# Tuning a helical minibinder against a TerB-C domain protein

The target is a TerB-C domain-containing protein from Oscillatoriales, and the binder is a 75-residue minibinder. All structures and binding changes described here are computed predictions, not measurements.

Target sequence: MNDSANKFLLSMLLAIKELDSPLNAEENENLYIAGQQLSLDPTAWETDIEPTLMEIINNNPSLNTVFQNINSKLEKIDEIPQNLIPNTEEITALIPTEENQPLERPIPDIDMSDFQSNEITNAAIQIISSPEPSETVKKISKFDKLLNLISQKYSDNK

Starting binder: SNLSKREKRKIDKAIARELFREMIAKLKELKKGGLKKEDVKKYKKEFMKVVKRKLSKKNYDILDYLFDGIVKAMQ

Computed backbone of the complex, before any changes:
Amino acid sequence: MNDSANKFLLSMLLAIKELDSPLNAEENENLYIAGQQLSLDPTAWETDIEPTLMEIINNNPSLNTVFQNINSKLEKIDEIPQNLIPNTEEITALIPTEENQPLERPIPDIDMSDFQSNEITNAAIQIISSPEPSETVKKISKFDKLLNLISQKYSDNK
Amino acid sequence: SNLSKREKRKIDKAIARELFREMIAKLKELKKGGLKKEDVKKYKKEFMKVVKRKLSKKNYDILDYLFDGIVKAMQ
Repeated sequence: MNDSANKFLLSMLLAIKELDSPLNAEENENLYIAGQQLSLDPTAWETDIEPTLMEIINNNPSLNTVFQNINSKLEKIDEIPQNLIPNTEEITALIPTEENQPLERPIPDIDMSDFQSNEITNAAIQIISSPEPSETVKKISKFDKLLNLISQKYSDNK
Repeated sequence: SNLSKREKRKIDKAIARELFREMIAKLKELKKGGLKKEDVKKYKKEFMKVVKRKLSKKNYDILDYLFDGIVKAMQ
């Protein structure tokens, strides 16, 4: 995944977190499908995954407004602080135990040899593949710190 | 054939992506009909036969897993 795709994914997650209302069932389903596409083949980013995510965003005016605001701030950051990105264990702990029961079978390994593996892509997959992405992302305290950071930099540029 | 290991993986991923799209379209169709367990089981059996014929074992296991995850998400 390139830097632009990482900023897109992070902007979307932060926008979902900032949104006052939860996503509806159709939006959650389409996020799950996009998360599975991203897990299956990240090279389909431009052809399949980004268009799917943009459709979700464009069809939700409140989400689109917040997304565009956050994305413009993230584009001004050279390096996203990796210590502000949650890992798999942190995200798993935020999902209720009953909903956190995976299928009773091993998760297949995903071949990421053609792309840089990174915490942003892994976090996005796990969050948008969760039963309630809005509830999961709102519990991530690291994202509060990241939102504060980008708000400070945006204010300084005025 | 004379295809490299990298080229074979690229083709395999492209086929898996196309089969994933087909799977999503069919499961959405079945959801409109109520996502009945019998219909889902019948379709999965047929779909995974195609996957086995066209894809590596690795991508077979991935699509087998993703199928069940998407059905659960649609319920």

The binder docks through its first and third helices. On helix 1, Phe20 and Ile24 rest against the target helix bearing Ile33, Gln36, Gln37 and Leu40, while Lys13, Arg17, Arg21 and Lys31 form salt bridges with acidic target residues. On helix 3, Tyr65 lies along the target loop from Leu103 to Pro108, and Asp64 and Asp68 pair with that loop's Arg105.

Each step is compared with the parent, the best design so far.

## Step 1: Phe20Asn/Arg21Tyr

Summary for Phe20Asn/Arg21Tyr: a predicted setback. Asn20 hydrogen-bonds to the target's Gln36 and Gln37, where the phenyl ring used to pack. Tyr21 replaces a salt bridge to target Asp48 with hydrogen bonds to it and Gln37. The new bonds apparently fail to repay the lost packing and charge pairing.

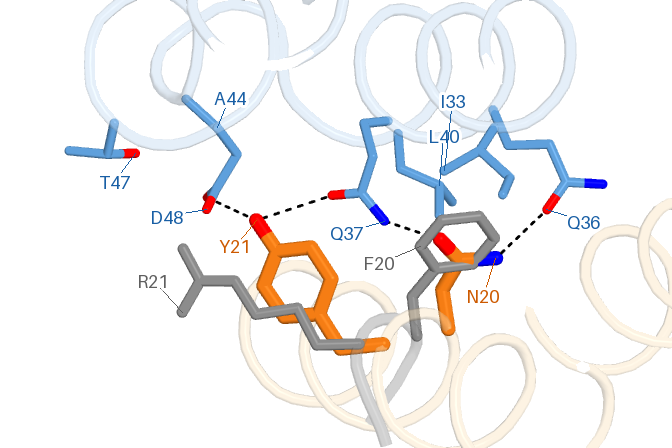
Phe20Asn/Arg21Tyr near target Gln36, Gln37, Leu40 and Asp48, with old side chains gray, new ones orange and target residues blue. The close-ups each come from a single predicted structure, whose polar contacts are dashed; some don't hold up in repeat predictions, and the text doesn't count them.

## Step 2: Asp68Glu

Introducing Asp68Glu keeps the predicted affinity about level. Aspartate packs against the target's Leu103 and pairs with Arg105, whereas the longer glutamate only grazes Arg105. Retaining the negative charge may cushion that loss. The parent stays.

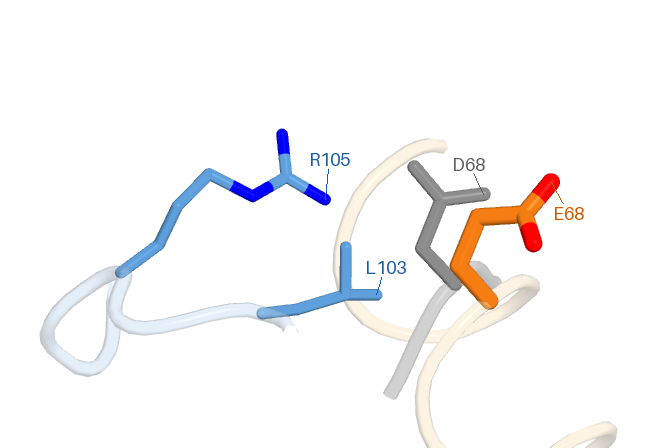
Asp68Glu beside target Leu103 and Arg105.

## Step 3: Gly69Tyr

In the Gly69Tyr variant, the modelled interaction is weakened. Glycine sits just within reach of the target's Tyr32 and Leu103, and with tyrosine no reliable pose emerges. A rigid ring may not fit there.

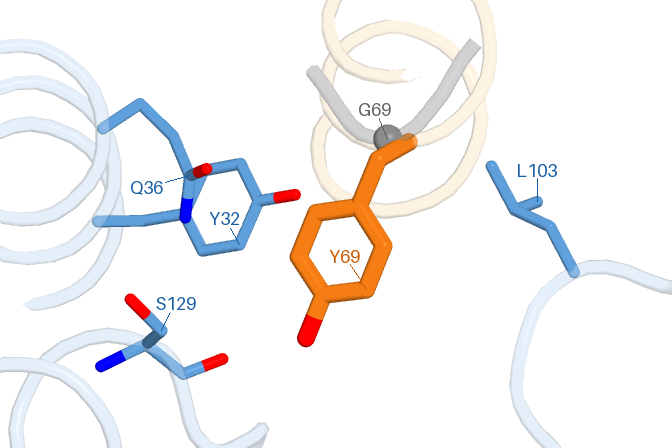
Gly69Tyr laid onto the parent's pose, near target Tyr32, Gln36 and Leu103.

## Step 4: Lys58Glu

Summary for Lys58Glu: a predicted improvement. Both side chains merely brush the target's Asp109 and Asp111, so the contacts do not explain the gain, and an acid beside acids is a surprising choice. This variant becomes the parent.

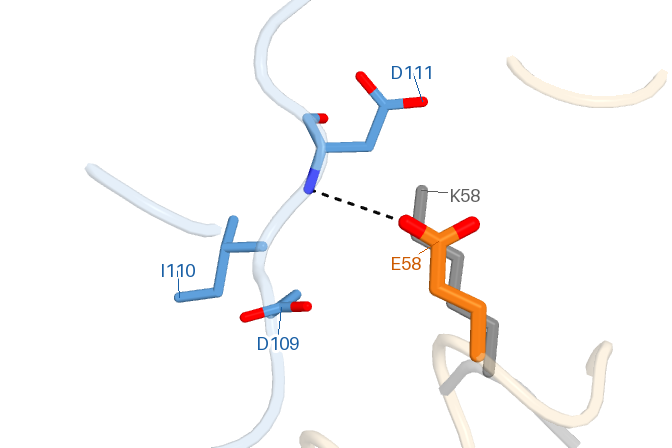
Lys58Glu near target Asp109, Ile110 and Asp111.

## Step 5: Ile24Val/Met74Leu

Introducing Ile24Val/Met74Leu leaves the expected affinity much the same. Val24 still packs against the target's Ile33, and Leu74 against Glu29, so both conservative swaps preserve the existing contacts. Neither is carried forward.

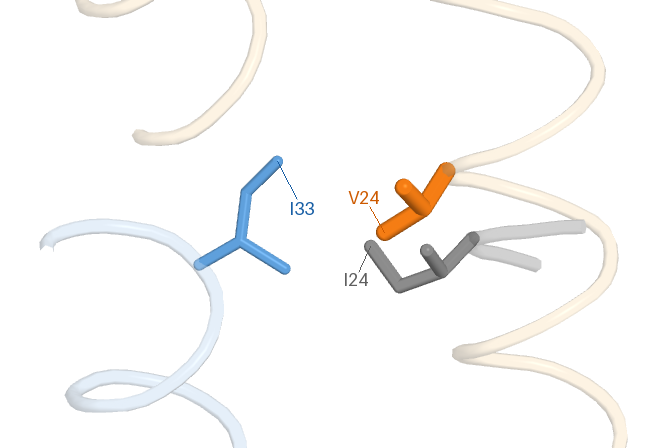
Ile24Val beside target Ile33.

## Step 6: Ile62Leu

In the Ile62Leu variant, the computed interaction is preserved. Isoleucine touches the target's Pro108 and Ile110, while leucine keeps only Ile110. The exact branching seems to matter little, and the parent stays.

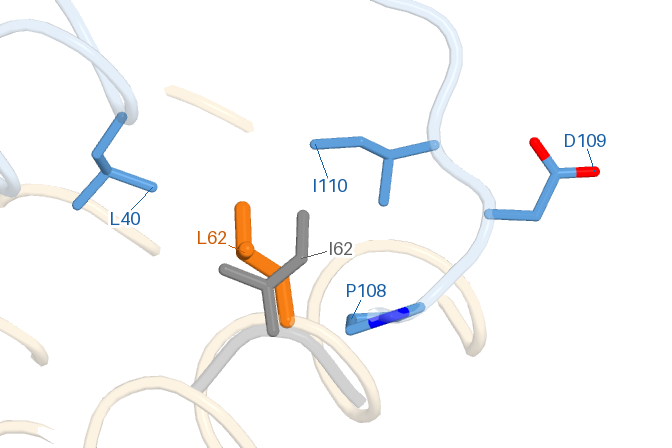
Ile62Leu near target Pro108 and Ile110.

## Step 7: Asp68Tyr

Summary for Asp68Tyr: a predicted setback. The salt bridge to target Arg105 and the packing on Leu103 give way to glancing contact, and the binder's Lys72 loses its hold on target Pro102. Since glutamate is tolerated here even without a firm bridge, negative charge near Arg105 may be what counts.

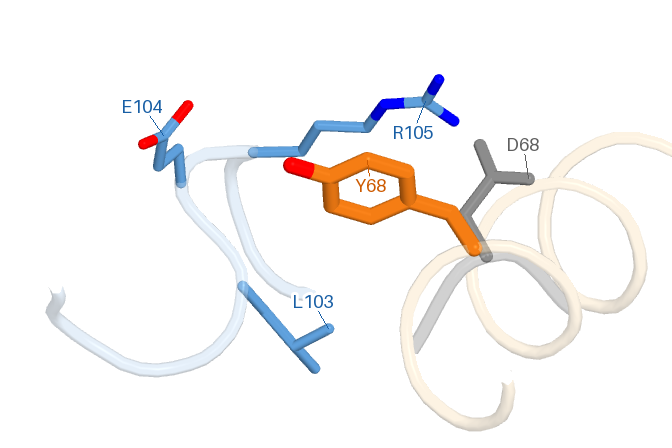
Asp68Tyr near target Leu103, Glu104 and Arg105.

## Step 8: Phe20Leu/Ala73Val

Introducing Phe20Leu/Ala73Val raises the predicted affinity greatly. Leu20 gives up contact with the target's Gln36 but keeps Gln37 and Leu40. Val73 packs against target Glu29 and Tyr32, where the parent's alanine only skims Glu29. The binder's Ile24 also reaches target Gln37.

A smaller hydrophobe at one site and a larger one at the other may seat the helices more snugly, though their shares cannot be separated. Both mutations enter the parent.

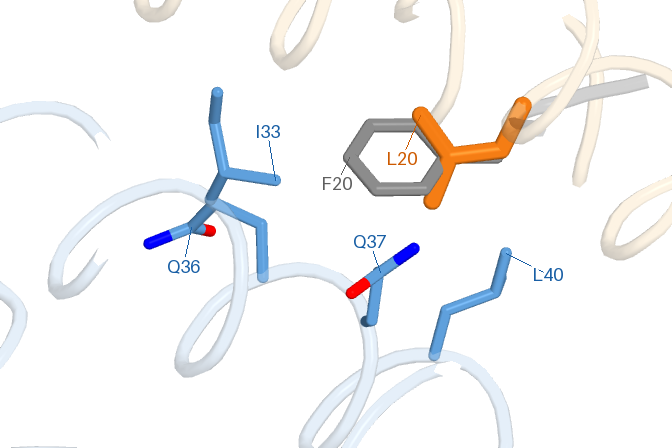
Phe20Leu among target Ile33, Gln36, Gln37 and Leu40.

## Step 9: Met74Leu

In the Met74Leu variant, the modelled interaction holds steady. Leucine packs against the target's Glu29 just as methionine does, echoing step 5. The parent keeps methionine.

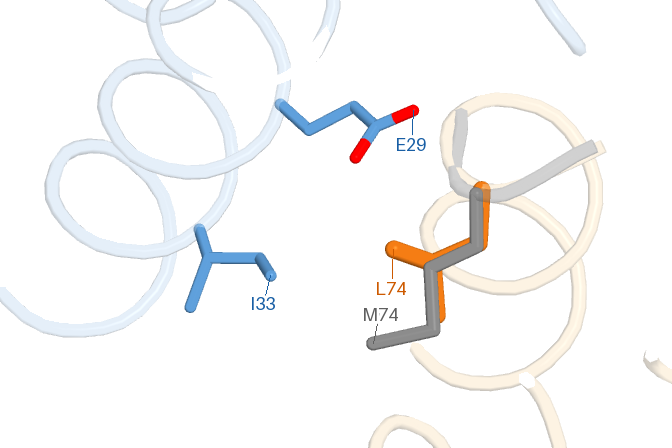
Met74Leu near target Glu29 and Ile33.

## Step 10: Glu58Gln

Summary for Glu58Gln: a large predicted setback. Glutamine gains a hydrogen bond to the backbone of target Asp109, which glutamate hardly touches. Glutamate thus outperforms both lysine and glutamine for reasons the contacts do not reveal.

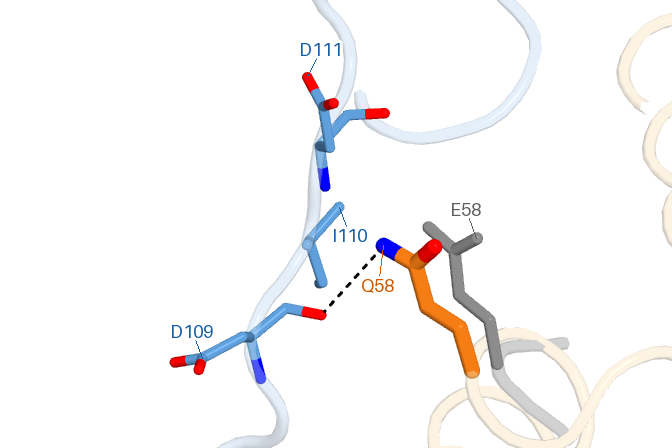
Glu58Gln near target Asp109, Ile110 and Asp111.

## Step 11: Ile70Val

Introducing Ile70Val lowers the expected affinity. Isoleucine spans the target's Tyr32 and Ile33, but valine, one carbon smaller, reaches only Tyr32. This hydrophobic patch probably needs the extra reach.

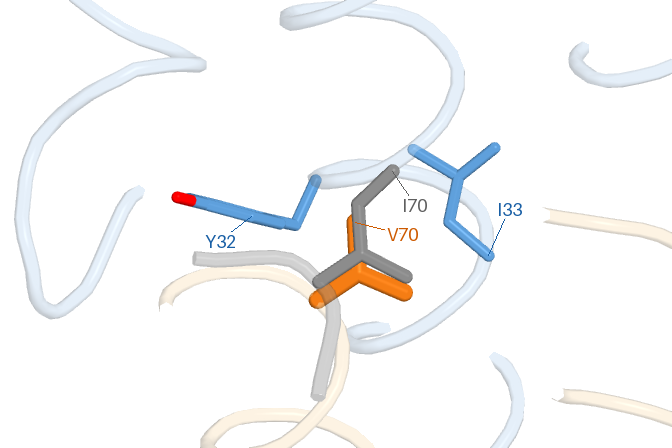
Ile70Val against target Tyr32 and Ile33.

## Step 12: Arg21Tyr

In the Arg21Tyr variant, the computed interaction is much weaker. Tyrosine packs against the target's Gln37 and Asp48 but cannot form arginine's salt bridge to Asp48. The binder's Arg17 also loses its hydrogen bond to target Thr43. This isolates one mutation from step 1 and suggests that position 21 needs its positive charge.

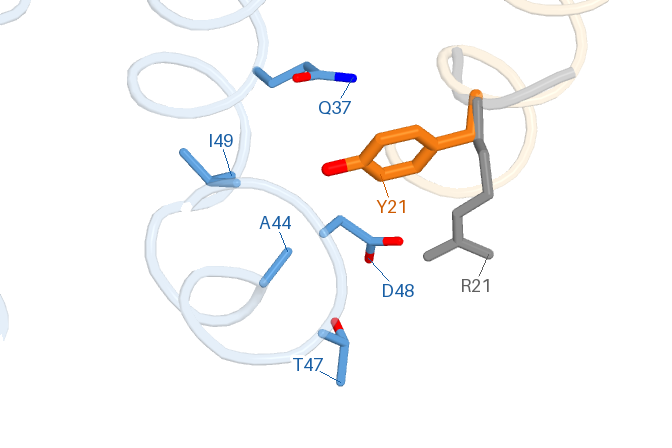
Arg21Tyr near target Gln37 and Asp48.

## Step 13: Leu20Asn/Ile24Met

Summary for Leu20Asn/Ile24Met: a large predicted setback. Asn20 lets go of the target's Leu40 and scarcely meets Gln37, while Met24 keeps Ile33 but loses Gln37. The binder's Ala16 and Ile70 shed packing too. A polar residue may loosen this hydrophobic cluster, although Asn20 is never tested alone.

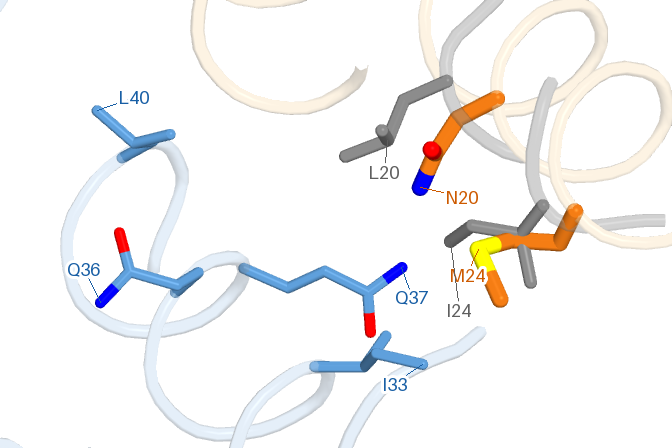
Leu20Asn/Ile24Met facing target Ile33, Gln36, Gln37 and Leu40.

## Step 14: Lys13Val/Gly69Met

Introducing Lys13Val/Gly69Met leaves the predicted affinity roughly unchanged. Position 13 trades its salt bridge to target Asp114 and contact with Asp41 for packing on Met112, and Met69 settles against target Tyr32. The pose shifts, and the binder's Arg21 gains a bridge to target Asp41.

Gains and losses may cancel. Position 69 can evidently hold a flexible side chain, at least in this pairing, but the parent stays.

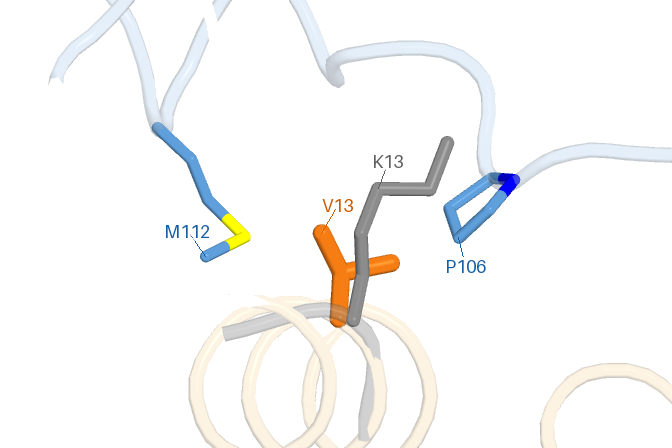
Lys13Val near target Pro106 and Met112, with the old binder laid onto the new pose.

## Step 15: Gly69Tyr/Lys72Phe

In the Gly69Tyr/Lys72Phe variant, the modelled interaction is sharply weakened. The parent's Lys72 rests on target Pro102, with Gly69 close by, but the variant finds no dependable pose. Tyr69 alone has that effect in step 3, so the role of Phe72 remains unclear.

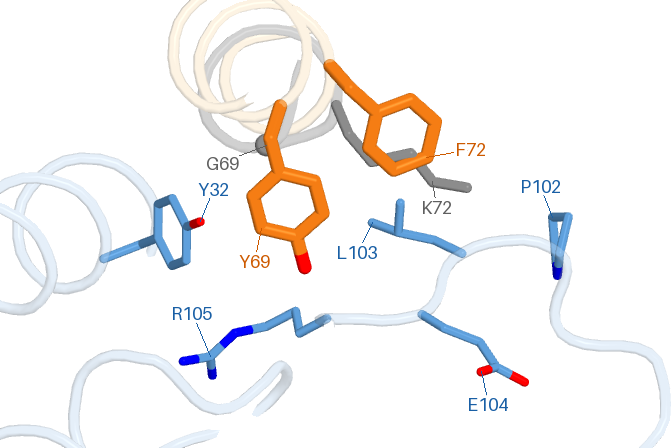
Gly69Tyr/Lys72Phe near target Tyr32, Pro102 and Leu103.

## Step 16: Arg21Glu/Tyr65Asn

Summary for Arg21Glu/Tyr65Asn: a large predicted setback. Glu21 turns the salt bridge with target Asp48 into a meeting of like charges. Asn65 makes no lasting contact, whereas tyrosine covers the target's Leu103, Arg105, Ile107 and Pro108. The pose shifts, and either mutation could account for much of the loss.

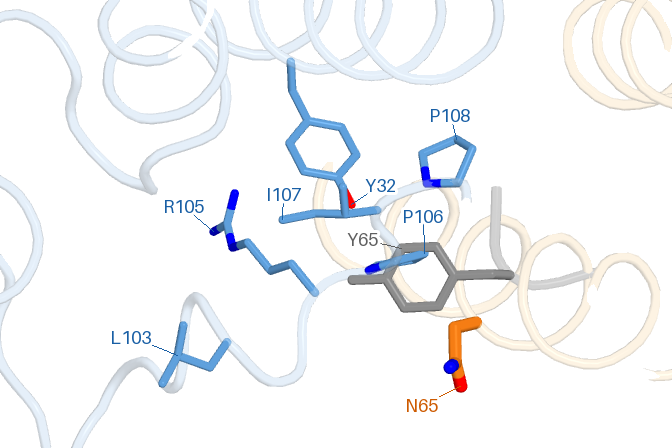
Tyr65Asn beside the target loop from Leu103 to Pro108.

## Step 17: Leu66Lys

Introducing Leu66Lys raises the predicted affinity. Leucine simply packs against the target's Gln36. Lysine keeps that packing and adds hydrogen bonds to Ser39 and to both the side chain and backbone of Gln36. Its hydrocarbon stem and polar tip seem well suited to this site. Elsewhere, the binder's Arg9 gains a salt bridge to target Asp114. This variant becomes the parent.

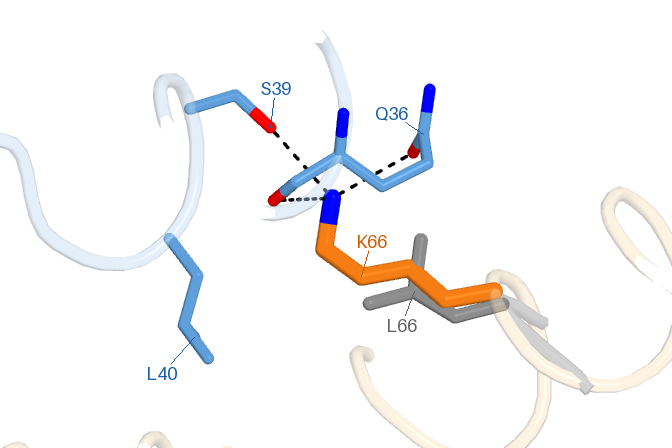
Leu66Lys near target Gln36, Ser39 and Leu40.

## The resulting design

The best design carries Phe20Leu/Lys58Glu/Leu66Lys/Ala73Val. It is predicted to bind far better than the starting design, with a confidently modelled interface.

Final binder: SNLSKREKRKIDKAIARELLREMIAKLKELKKGGLKKEDVKKYKKEFMKVVKRKLSKENYDILDYKFDGIVKVMQ

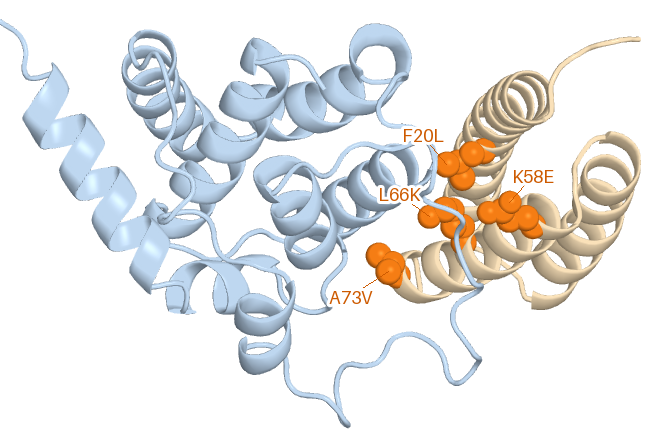
The final complex, with the target pale blue, the binder pale orange and the side chains that differ from the start as orange spheres.

## What this target wants

The predictions favor aliphatic side chains against the target helix running from Glu29 to Leu40: isoleucine at binder position 70 and, as a pair, leucine at 20 and valine at 73. Lysine at 66 serves the polar Gln36 and Ser39, and Tyr65 provides broad contact with the target loop. Positions 24, 62 and 74 accept similar hydrophobes.

Around this core, the models favor arginine at 21 facing target Asp48 and an acid at 68 near target Arg105. They also prefer glutamate at 58, without a clear structural reason.

The predictions argue against tyrosine at 21, 68 or 69, glutamine at 58 and shortening Ile70. Asparagine at 20 or 65 and glutamate at 21 also look unfavorable, though each appears only alongside another mutation.